# Recognising a cysteine-rich surface of RsxB with an antibody

The bacterial electron transport complex subunit RsxB posed a problem of mixed chemistry. Its cysteine-rich loops and short helices placed aromatic rings and prolines beside charged side chains and exposed backbone, so an antibody had to cover nonpolar surface without leaving buried polar groups unpaired.

Target sequence: MSRKNKGKNKVTVYPDWCKGCGICVEFCPGKVLGLSLEGKAVVEREEDCIRCGFCELHCPDFAIVVSDKEPMENGLSEKDAETAPPKKKAGKGA

Starting antibody Fv: VH: QVQLQQSGPRLVRPSQTLSLTCAISGDSVNKLFTIWSWIRQSPSRGLEWLGRTYYFYYWSNKYAVSVESRITVNPDTSRNQFTLQLNSVTPEDTALYYCARQYLDYSSGDAFDYWGQGTLVTVSS VL: QSALTQPASVSGSPGQSITISCTGTSSDVRGLIYVHWYQQHPDKAPKVLLYEVSKRASGVSSRFSGSKSGNTASLTISGLQAEDQADYHCQSRGRNLLLVFGGGTKLTVL

Here is the predicted structure of the unmutated complex.
């Protein structure tokens, strides 16, 4: 899995919308989400979110949003900006 | 039309391994957002979910606590099927065994929408 | 003890309404509101009847309705008919992601 976005995501669940299907919890690759005592999605491991988009796209209740985490006072880290952009693709990279 | 066809022995001796197969037609065992489960039913315990497998980024398995030390659910993409193996069986494992599907992108949530025909397994000397 | 508790049996006469309850009784399922219901006739596999508390599966009569209050879900069958005689199972997901079924309710139509 890509770690490029870990630690940079705010995961918000709107419990009044969530009907407790558990789908987002079951499929989260980073195990970010769990179920509360009321059976609703809650954020448990926000720092492990990889921003794969599954929970937003497939929540039947539209109860989950992933956004950029608010900057801290010193705001920025160059170490997290590293990219290894060259990816080979269709040009028959065989 | 999705169909689940079960096969496997009807009689298993205590301490042996119970093995059942669920063959899938009209769908794929590695289809995204699709969960494949084994469920059993007995008069004393009713329906009991045993475990499931599914594929999303990786194969993920989860098992009921009551059987987790003895159970394995294995997908087989080449044969488009999934299997149950339950080790060290006792007479308390006598039950009607079902395989079943949950498909997450239909507006049916995660309900079990297709079931196999059932296989009655007796554990007895 | 099942983590979801249903009455073992319920009976009613044709034309009556009956209700089958499903209550989360352990910390893993208490307060859950996302419940499915299955109907099972003798010698048949279960068939989804209601999903997500109150939504009817395709082809299911509007005589079947579902609701939830607190940690109890309810299946109501109005205008009871002979063919409604079956076992009814509720099902939910625990906080540990494990699926759980209620103990089942045998409905007898008198």
């Amino acid at each position: 899995m890509s770690r490029k976005n870990k630690g940079k995501n705010k995961v918000t669940v709107y419990p009044d919308w969530c009907k407790g299907c558990g789908i987002c919890v079951e499929f989260c690759p980073g195990k970010v989400l769990g179920l509360s005592l009321e059976g609703k999605a809650v954020v448990e491991r926000e720092e492990d979110c990889i921003r794969c988009g599954f929970c937003e796209l497939h929540c039947p209740d539209f109860a989950i949003v992933v956004s950029d985490k608010e900057p801290m006072e010193n705001g920025l880290s160059e170490k997290d900006a590293e990219t290894a952009p060259p990816k080979k693709k269709a040009g028959k990279g065989a | 039309q999705v169909q689940l066809q079960q096969s496997g022995p009807r009689l298993v001796r205590p301490s042996q391994t119970l093995s059942l197969t669920c063959a899938i037609s009209g769908d794929s065992v590695n289809k995204l957002f699709t969960i494949w489960s084994w469920i059993r039913q007995s008069p004393s315990r009713g329906l009991e979910w045993l475990g499931r497998t599914y594929y999303f980024y990786y194969w993920s398995n989860k098992y009921a606590v009551s059987v987790e030390s003895r159970i394995t659910v294995n997908p087989d993409t080449s044969r488009n099927q999934f299997t149950l193996q339950l080790n060290s069986v006792t007479p308390e494992d006598t039950a009607l065994y079902y395989c079943a599907r949950q498909y997450l992108d239909y507006s049916s949530g995660d309900a079990f929408d297709y079931w196999g025909q059932g296989t009655l397994v007796t554990v007895s000397s | 003890q099942s983590a979801l508790t249903q009455p073992a049996s319920v009976s009613g006469s044709p034309g009556q309404s009956i209700t089958i309850s499903c209550t989360g009784t352990s910390s893993d399922v208490r307060g859950l509101i996302y419940v499915h219901w299955y109907q099972q006739h003798p010698d048949k596999a279960p068939k989804v009847l209601l999903y997500e508390v109150s939504k009817r599966a395709s082809g299911v009569s509007s005589r079947f309705s579902g609701s939830k209050s607190g940690n109890t879900a309810s299946l109501t069958i109005s205008g009871l008919q002979a063919e409604d005689q079956a076992d009814y199972h509720c099902q939910s997901r625990g906080r540990n992601l494990l699926l759980v079924f209620g103990g089942g309710t045998k409905l007898t139509v008198l």

All structures were predicted, and every binding verdict was computed from them rather than measured. The prefixes H: and L: mark the antibody's heavy and light chains, and unprefixed residues belong to the target. Numbering runs sequentially along each chain and follows no antibody scheme.

## 1. Positions H:33, H:52 and L:34

The first design changed H:phenylalanine 33 to leucine, H:arginine 52 to glutamine and L:tyrosine 34 to asparagine; the computed verdict was detrimental. Originally H:Phe33 lay against Phe54 and His58, H:Arg52 formed a salt bridge with Glu26, and L:Tyr34 covered Cys21. The variant could not be placed reliably, perhaps because two rings and a charge went together. The starting antibody remained the current lead.

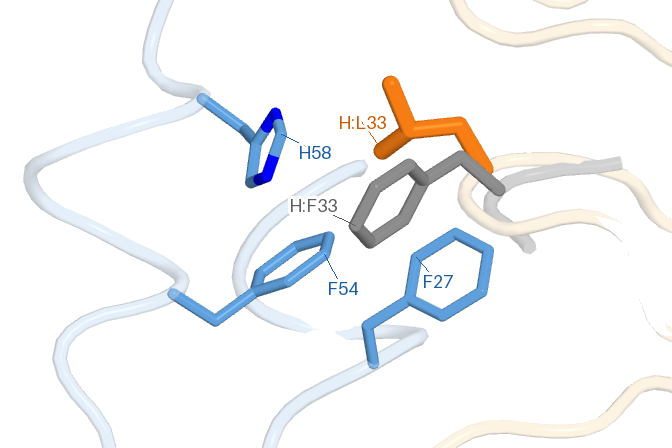
H:Phenylalanine 33 to leucine beside Phe27, Phe54 and His58, with the old side chain gray, the new orange and target residues blue. Throughout, dashed lines are the polar contacts of just the one model drawn; the text goes by what most predictions agree on, which may be fewer bonds.

## 2. Positions L:34 and L:93

Modelled with the target, the variant taking L:tyrosine 34 to valine and L:arginine 93 to tyrosine seemed a weaker binder. It gave up the ring on Cys21 and the charge through which L:Arg93 paired with Glu26. No dependable pose emerged, and neither substitution was kept.

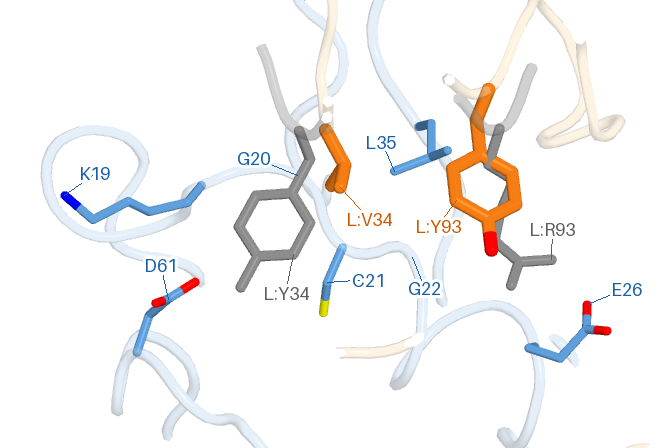
L:Tyrosine 34 to valine and L:arginine 93 to tyrosine, laid onto the earlier pose near Cys21 and Glu26.

## 3. Positions H:105 and L:94

With H:aspartate 105 changed to glutamate and L:glycine 94 to glutamate, the antibody was predicted to grip about as tightly as before. H:Asp105 had grazed His58, and the longer glutamate merely brushed Leu57 as well. Position L:94 made no lasting contact in either form, although L:Arg95 gained a hydrogen bond to the Leu37 backbone. These peripheral substitutions were not carried forward.

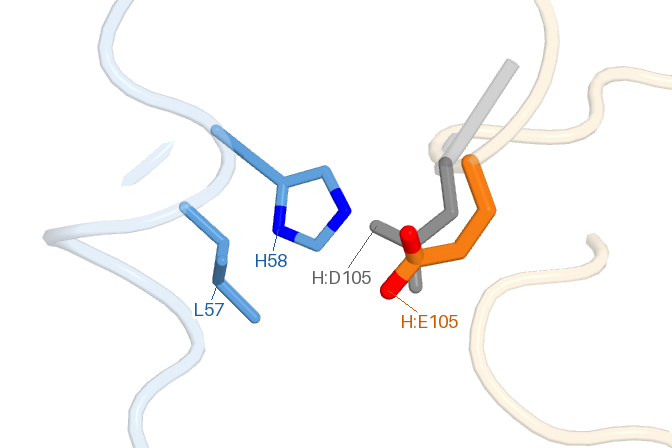
H:Aspartate 105 to glutamate near Leu57 and His58, with the old binder laid onto the new pose.

## 4. Positions H:103 and L:52

The verdict on H:tyrosine 103 to histidine with L:glutamate 52 to phenylalanine was improved predicted binding. Neither residue at H:103 engaged the target steadily, nor had L:Glu52, but L:Phe52 settled against Ile23 and Pro60. A ring suits those hydrocarbon side chains better than a carboxylate does, making it the likelier contributor, though it was not tested alone. Both substitutions entered the current lead.

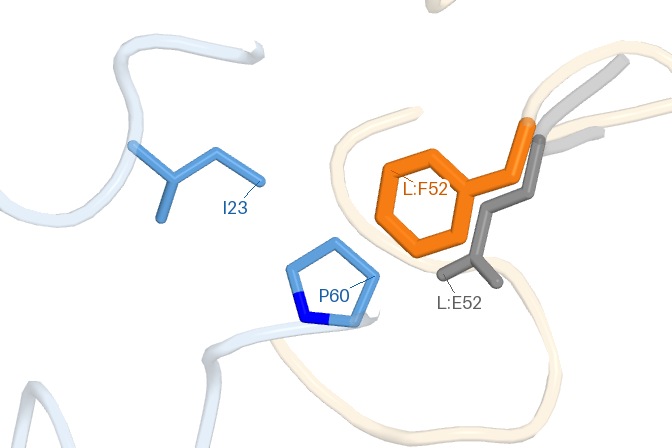
L:Glutamate 52 to phenylalanine near Ile23 and Pro60, with the old binder laid onto the new pose.

## 5. Positions H:57, H:105 and L:93

For predicted binding, changing H:tyrosine 57 to isoleucine, H:aspartate 105 to alanine and L:arginine 93 to asparagine was very harmful. In the current lead, H:Tyr57 spanned Met1, Pro29, Ile50 and Cys52, H:Asp105 skimmed His58, and L:Arg93 rested on Gly22. Isoleucine may have been too small to replace the ring, but the uncertain pose left this unresolved. The design was dropped.

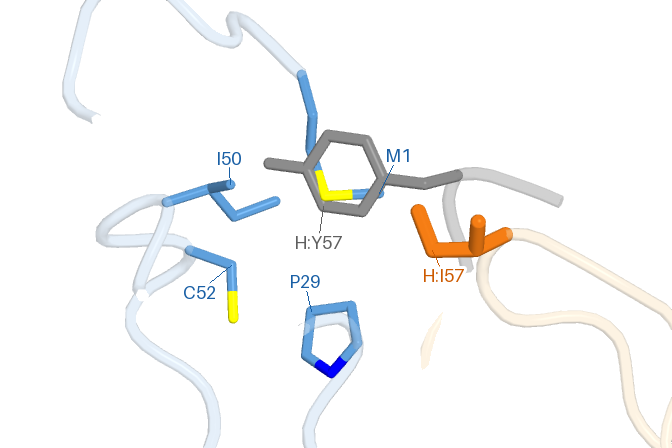
H:Tyrosine 57 to isoleucine beside Met1, Pro29, Ile50 and Cys52.

## 6. Positions H:57, H:58 and L:93

This design took H:tyrosine 57 to arginine, H:tyrosine 58 to isoleucine and L:arginine 93 to lysine; the prediction was unfavourable. H:Arg57 only brushed Met1, Ser2 and Ile50. H:Ile58 lost the tyrosine's packing against Met1 and Pro29 and its hydrogen bond to the Pro29 backbone, while H:Phe56 left Phe54. L:Lys93 bonded to the Cys21 backbone and paired with Glu26, apparently too little compensation. The current lead stood.

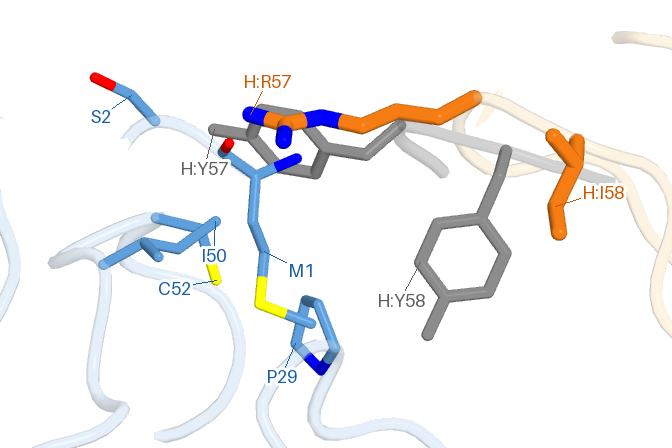
H:Tyrosine 57 to arginine and H:tyrosine 58 to isoleucine near Met1, Pro29, Ile50 and Cys52.

## 7. Positions H:54, H:58 and L:97

In the modelled complex, taking H:tyrosine 54 to isoleucine, H:tyrosine 58 to serine and L:leucine 97 to glycine gave a seemingly much weaker binder. The original side chains had covered Phe27, Met1 and Pro29, and Val25 and Glu26, respectively. Shrinking them together plausibly removed too much packing surface. The variant found no convincing pose and was set aside.

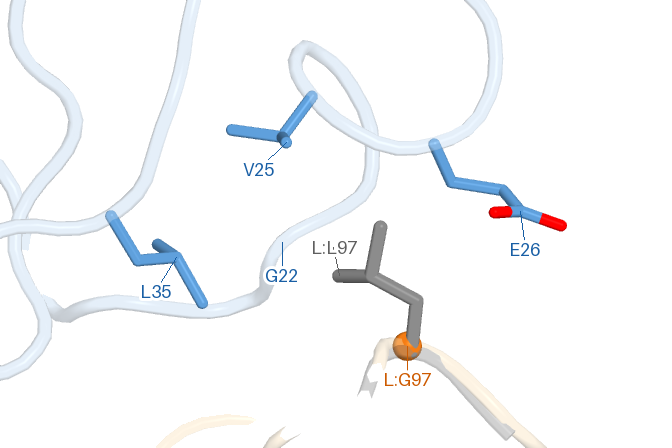
L:Leucine 97 to glycine, laid onto the earlier pose near Gly22, Val25, Glu26 and Leu35.

## 8. Positions H:104 and H:110

The form with H:leucine 104 changed to phenylalanine and H:aspartate 110 to lysine was expected to grip far less tightly. H:Leu104 had nestled among Phe27, Phe54 and His58, its backbone hydrogen-bonded to His58, while H:Asp110 touched Ile23. Crowding by the ring or a poorly placed positive charge could have been responsible, but no trustworthy structure distinguished them. Neither was retained.

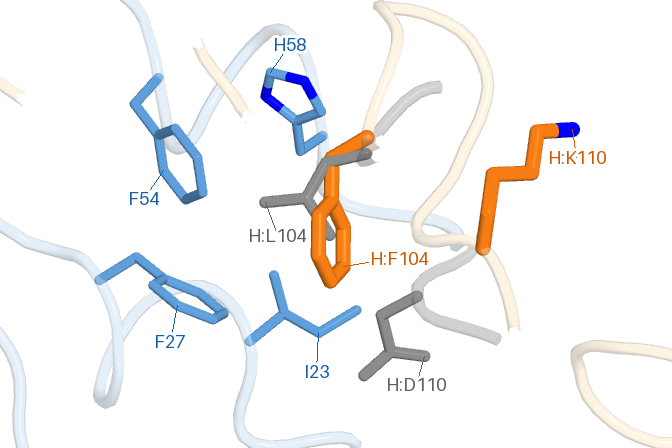
H:Leucine 104 to phenylalanine and H:aspartate 110 to lysine, laid onto the earlier pose near Ile23, Phe27, Phe54 and His58.

## 9. Positions H:52, H:54 and H:58

The computed verdict on H:arginine 52 to histidine, H:tyrosine 54 to tryptophan and H:tyrosine 58 to valine was reduced binding. H:Trp54 still met Phe27, but H:His52 offered Glu26 a hydrogen bond in place of a salt bridge. H:Val58 fell out of contact, H:Tyr57 lost Pro29 and Cys52, and H:Phe56 lost Phe54, suggesting that this loop's residues worked as a unit. The current lead was unchanged.

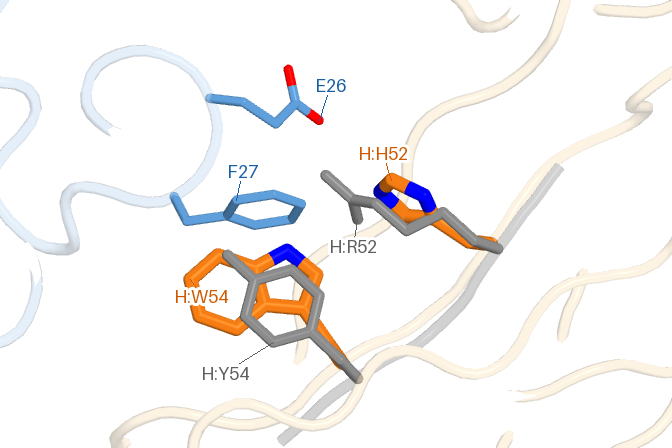
H:Tyrosine 54 to tryptophan and H:arginine 52 to histidine beside Glu26 and Phe27.

## 10. Positions H:54, L:34 and L:52

For modelled binding, changing H:tyrosine 54 to arginine, L:tyrosine 34 to tryptophan and L:phenylalanine 52 to asparagine was severely harmful. L:Tyr34 had fitted against Lys19, Cys21, Pro60 and Asp61, hydrogen-bonding to the last. Tryptophan lacked its hydroxyl, and polar groups replaced the rings facing Phe27, Ile23 and Pro60. Any of these could have mattered in this poorly placed variant, which was discarded.

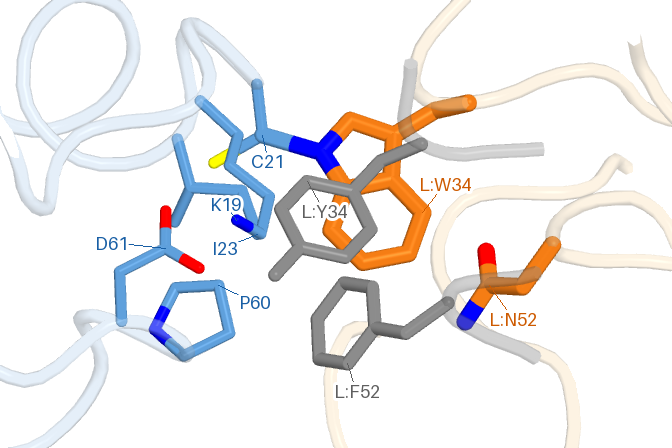
L:Tyrosine 34 to tryptophan and L:phenylalanine 52 to asparagine near Cys21, Ile23, Pro60 and Asp61.

## 11. Positions H:33 and L:34

Here H:phenylalanine 33 to tyrosine accompanied L:tyrosine 34 to phenylalanine; the computed effect was detrimental. H:Tyr33 kept Phe54 and His58 and also reached the target's terminal Gly93 and Ala94. L:Phe34 retained Lys19, Cys21 and Pro60 but lost Asp61 and its hydrogen bond. The missing hydroxyl was a plausible cause, though the one added at H:33 could not be excluded. Neither substitution was adopted.

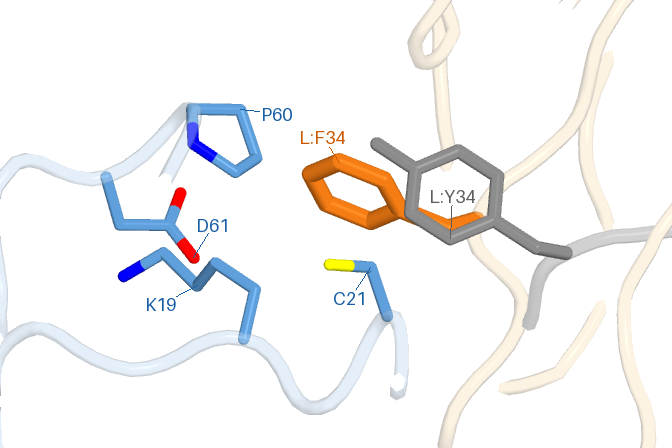
L:Tyrosine 34 to phenylalanine beside Lys19, Cys21, Pro60 and Asp61.

## 12. Positions L:32, L:34 and L:97

Modelled in complex, the variant taking L:leucine 32 to tyrosine, L:tyrosine 34 to alanine and L:leucine 97 to isoleucine appeared a far weaker binder. L:Leu32 had scarcely reached Gly20, whereas L:Leu97 had lain against Val25 and Glu26. Alanine could supply neither the ring nor the hydroxyl of L:Tyr34, a likely cost, although the new contacts were indeterminate. The current lead stayed.

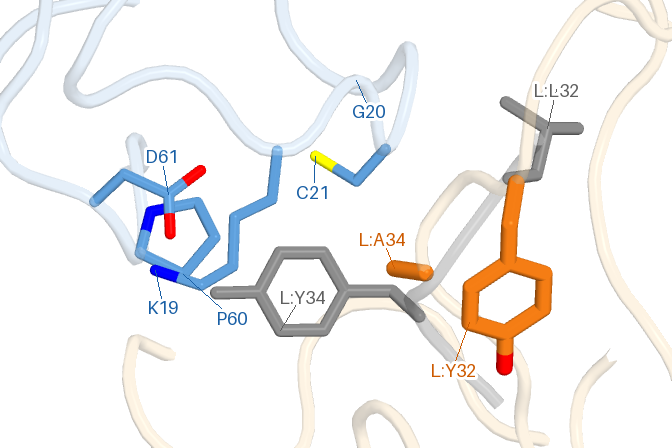
L:Tyrosine 34 to alanine and L:leucine 32 to tyrosine near Lys19, Gly20, Cys21 and Asp61.

## 13. Positions H:35 and H:58

With H:isoleucine 35 changed to leucine and H:tyrosine 58 to phenylalanine, the predicted grip was much looser. Conservative as both looked, no reliable pose resulted. Phenylalanine lacked the hydroxyl for bonding to the Pro29 backbone, and leucine's different branching may have disturbed the fit of H:35 against Phe27. Both were abandoned.

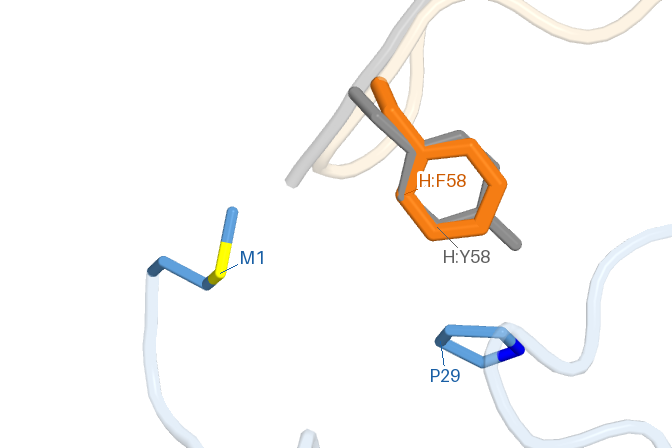
H:Tyrosine 58 to phenylalanine beside Met1 and Pro29.

## 14. Positions H:54, H:104 and L:97

The verdict on H:tyrosine 54 to leucine, H:leucine 104 to serine and L:leucine 97 to asparagine was stronger predicted binding. H:Leu54 preserved the Phe27 contact. H:Ser104 kept Phe27 and the backbone bond to His58, trading its other packing for a side-chain hydrogen bond to His58. L:Asn97 hydrogen-bonded to Glu26 and the Gly22 backbone while touching Val25 and Leu35.

Elsewhere, H:Ile35 reached Glu26, H:Phe56 reached Phe27 and L:Leu32 reached Lys19, while H:Lys62 stopped packing against Glu26. Small polar side chains seemed to satisfy groups that leucine could only cover, though no substitution was isolated. All three passed into the current lead.

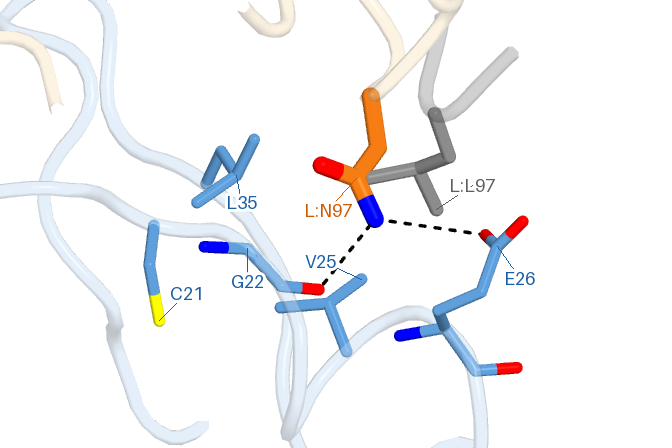
L:Leucine 97 to asparagine beside Gly22, Val25, Glu26 and Leu35.

## 15. Positions L:30 and L:93

For computed binding, L:arginine 30 to tyrosine with L:arginine 93 to tyrosine was highly damaging. L:Arg30 had leaned on Leu37, and L:Arg93 had by now engaged the Cys21 backbone, Gly22 and the charge of Glu26. Tyrosine could not reproduce that salt bridge, a possible explanation in the absence of a settled pose. The design went no further.

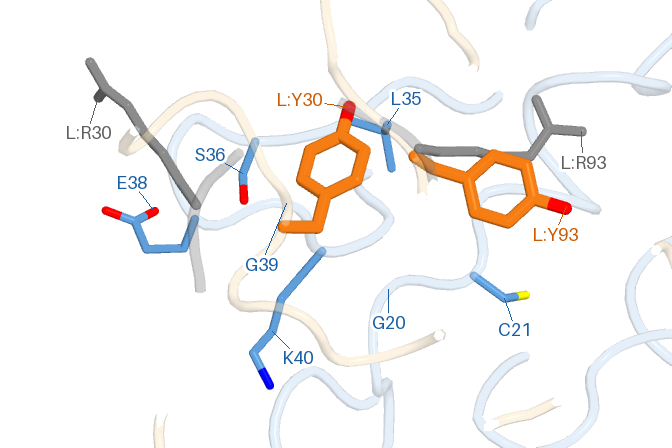
L:Arginine 30 to tyrosine and L:arginine 93 to tyrosine, laid onto the earlier pose near Cys21, Leu35 and Glu38.

## 16. Positions H:102, H:110 and L:33

This design combined H:glutamine 102 to arginine, H:aspartate 110 to valine and L:isoleucine 33 to lysine; the predicted effect was beneficial. Neither H:Gln102 nor L:Ile33 had held a steady contact in the current lead. Now H:Arg102 formed a salt bridge with Glu26, and L:Lys33 lay along Lys19, Gly20 and Gly39, hydrogen-bonding to the Glu38 backbone. H:Val110 met Ile23 with hydrocarbon instead of an acid, presumably a better match.

H:Ser104 gained Phe54 and L:Arg93 added packing against Cys21, while H:Lys62 lost its Glu26 salt bridge, H:Ile35 left Glu26 and L:Leu32 left Lys19. Credit could not be divided, and all three substitutions joined the current lead.

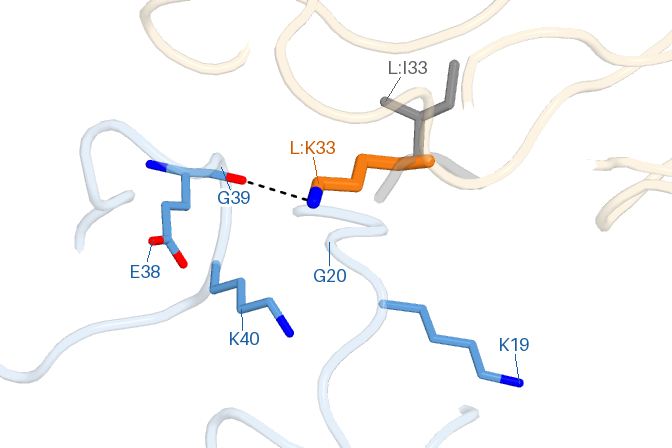
L:Isoleucine 33 to lysine beside Lys19, Gly20, Glu38 and Gly39.

## 17. Positions H:33, H:102 and L:34

Once modelled, the variant taking H:phenylalanine 33 to isoleucine, H:arginine 102 to lysine and L:tyrosine 34 to arginine looked a much weaker binder. It removed the rings facing Phe54 and His58 on one side and Lys19, Cys21 and Asp61 on the other, and shortened a partner of Glu26. Its pose was too uncertain to assign blame, and it was not kept.

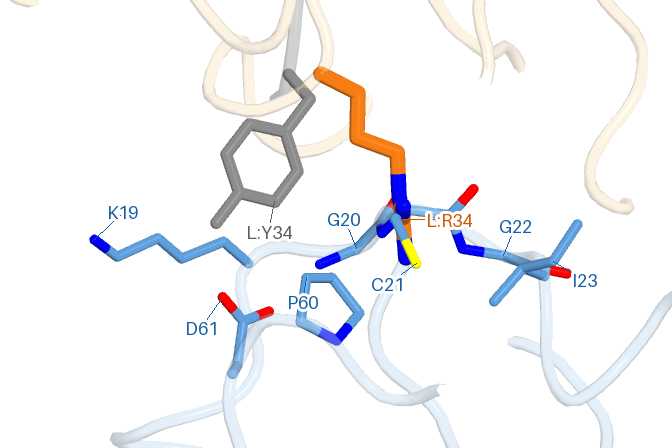
L:Tyrosine 34 to arginine, laid onto the earlier pose near Lys19, Cys21, Pro60 and Asp61.

## The resulting antibody and the site's preferences

Design 16 was the best overall, carrying the substitutions of designs 4, 14 and 16. Its predicted binding was far better than that of the starting antibody, with moderate confidence in the modelled interface.

Final sequence: VH: QVQLQQSGPRLVRPSQTLSLTCAISGDSVNKLFTIWSWIRQSPSRGLEWLGRTLYFYYWSNKYAVSVESRITVNPDTSRNQFTLQLNSVTPEDTALYYCARRHSDYSSGVAFDYWGQGTLVTVSS VL: QSALTQPASVSGSPGQSITISCTGTSSDVRGLKYVHWYQQHPDKAPKVLLYFVSKRASGVSSRFSGSKSGNTASLTISGLQAEDQADYHCQSRGRNNLLVFGGGTKLTVL

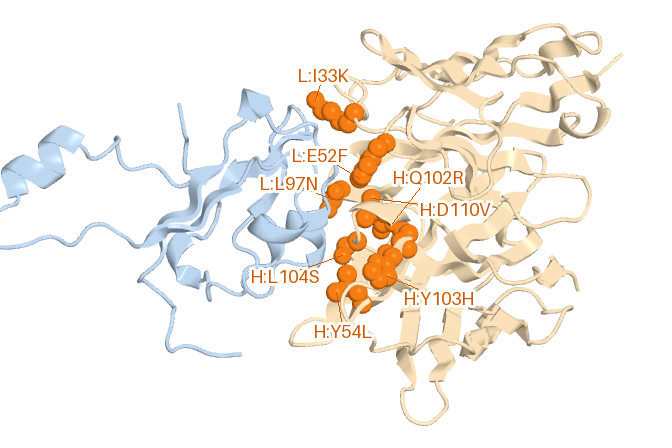
The final complex, with the target pale blue, the antibody pale orange and side chains differing from the start as orange spheres.

The predictions favoured nonpolar cover for the target's hydrophobic patches: H:Phe33 on Phe54 and His58, H:Ile35 and H:Leu54 on Phe27, H:Phe56 and H:Tyr57 around Pro29 and Cys52, H:Val110 on Ile23, and L:Phe52 on Pro60. Around Glu26 they favoured positive charge, supplied by H:Arg52, H:Arg102 and L:Arg93.

Between these regions, the favoured side chains combined packing with hydrogen bonds. L:Tyr34 bonded to Asp61, H:Tyr58 to the Pro29 backbone and the unvaried H:Tyr106 to the Leu57 backbone. Small polar residues served at H:104 for His58 and L:97 for the Gly22 backbone, while the long L:Lys33 reached the Glu38 backbone.

The predictions disfavoured every design that replaced L:Tyr34 or H:Tyr58, even with phenylalanine, or altered H:Phe33, H:Arg52, H:Tyr57 or L:Arg93. They also disfavoured added bulk at H:104 combined with lysine at H:110. Because substitutions always came in groups, these preferences were firmer as a pattern than at any single position.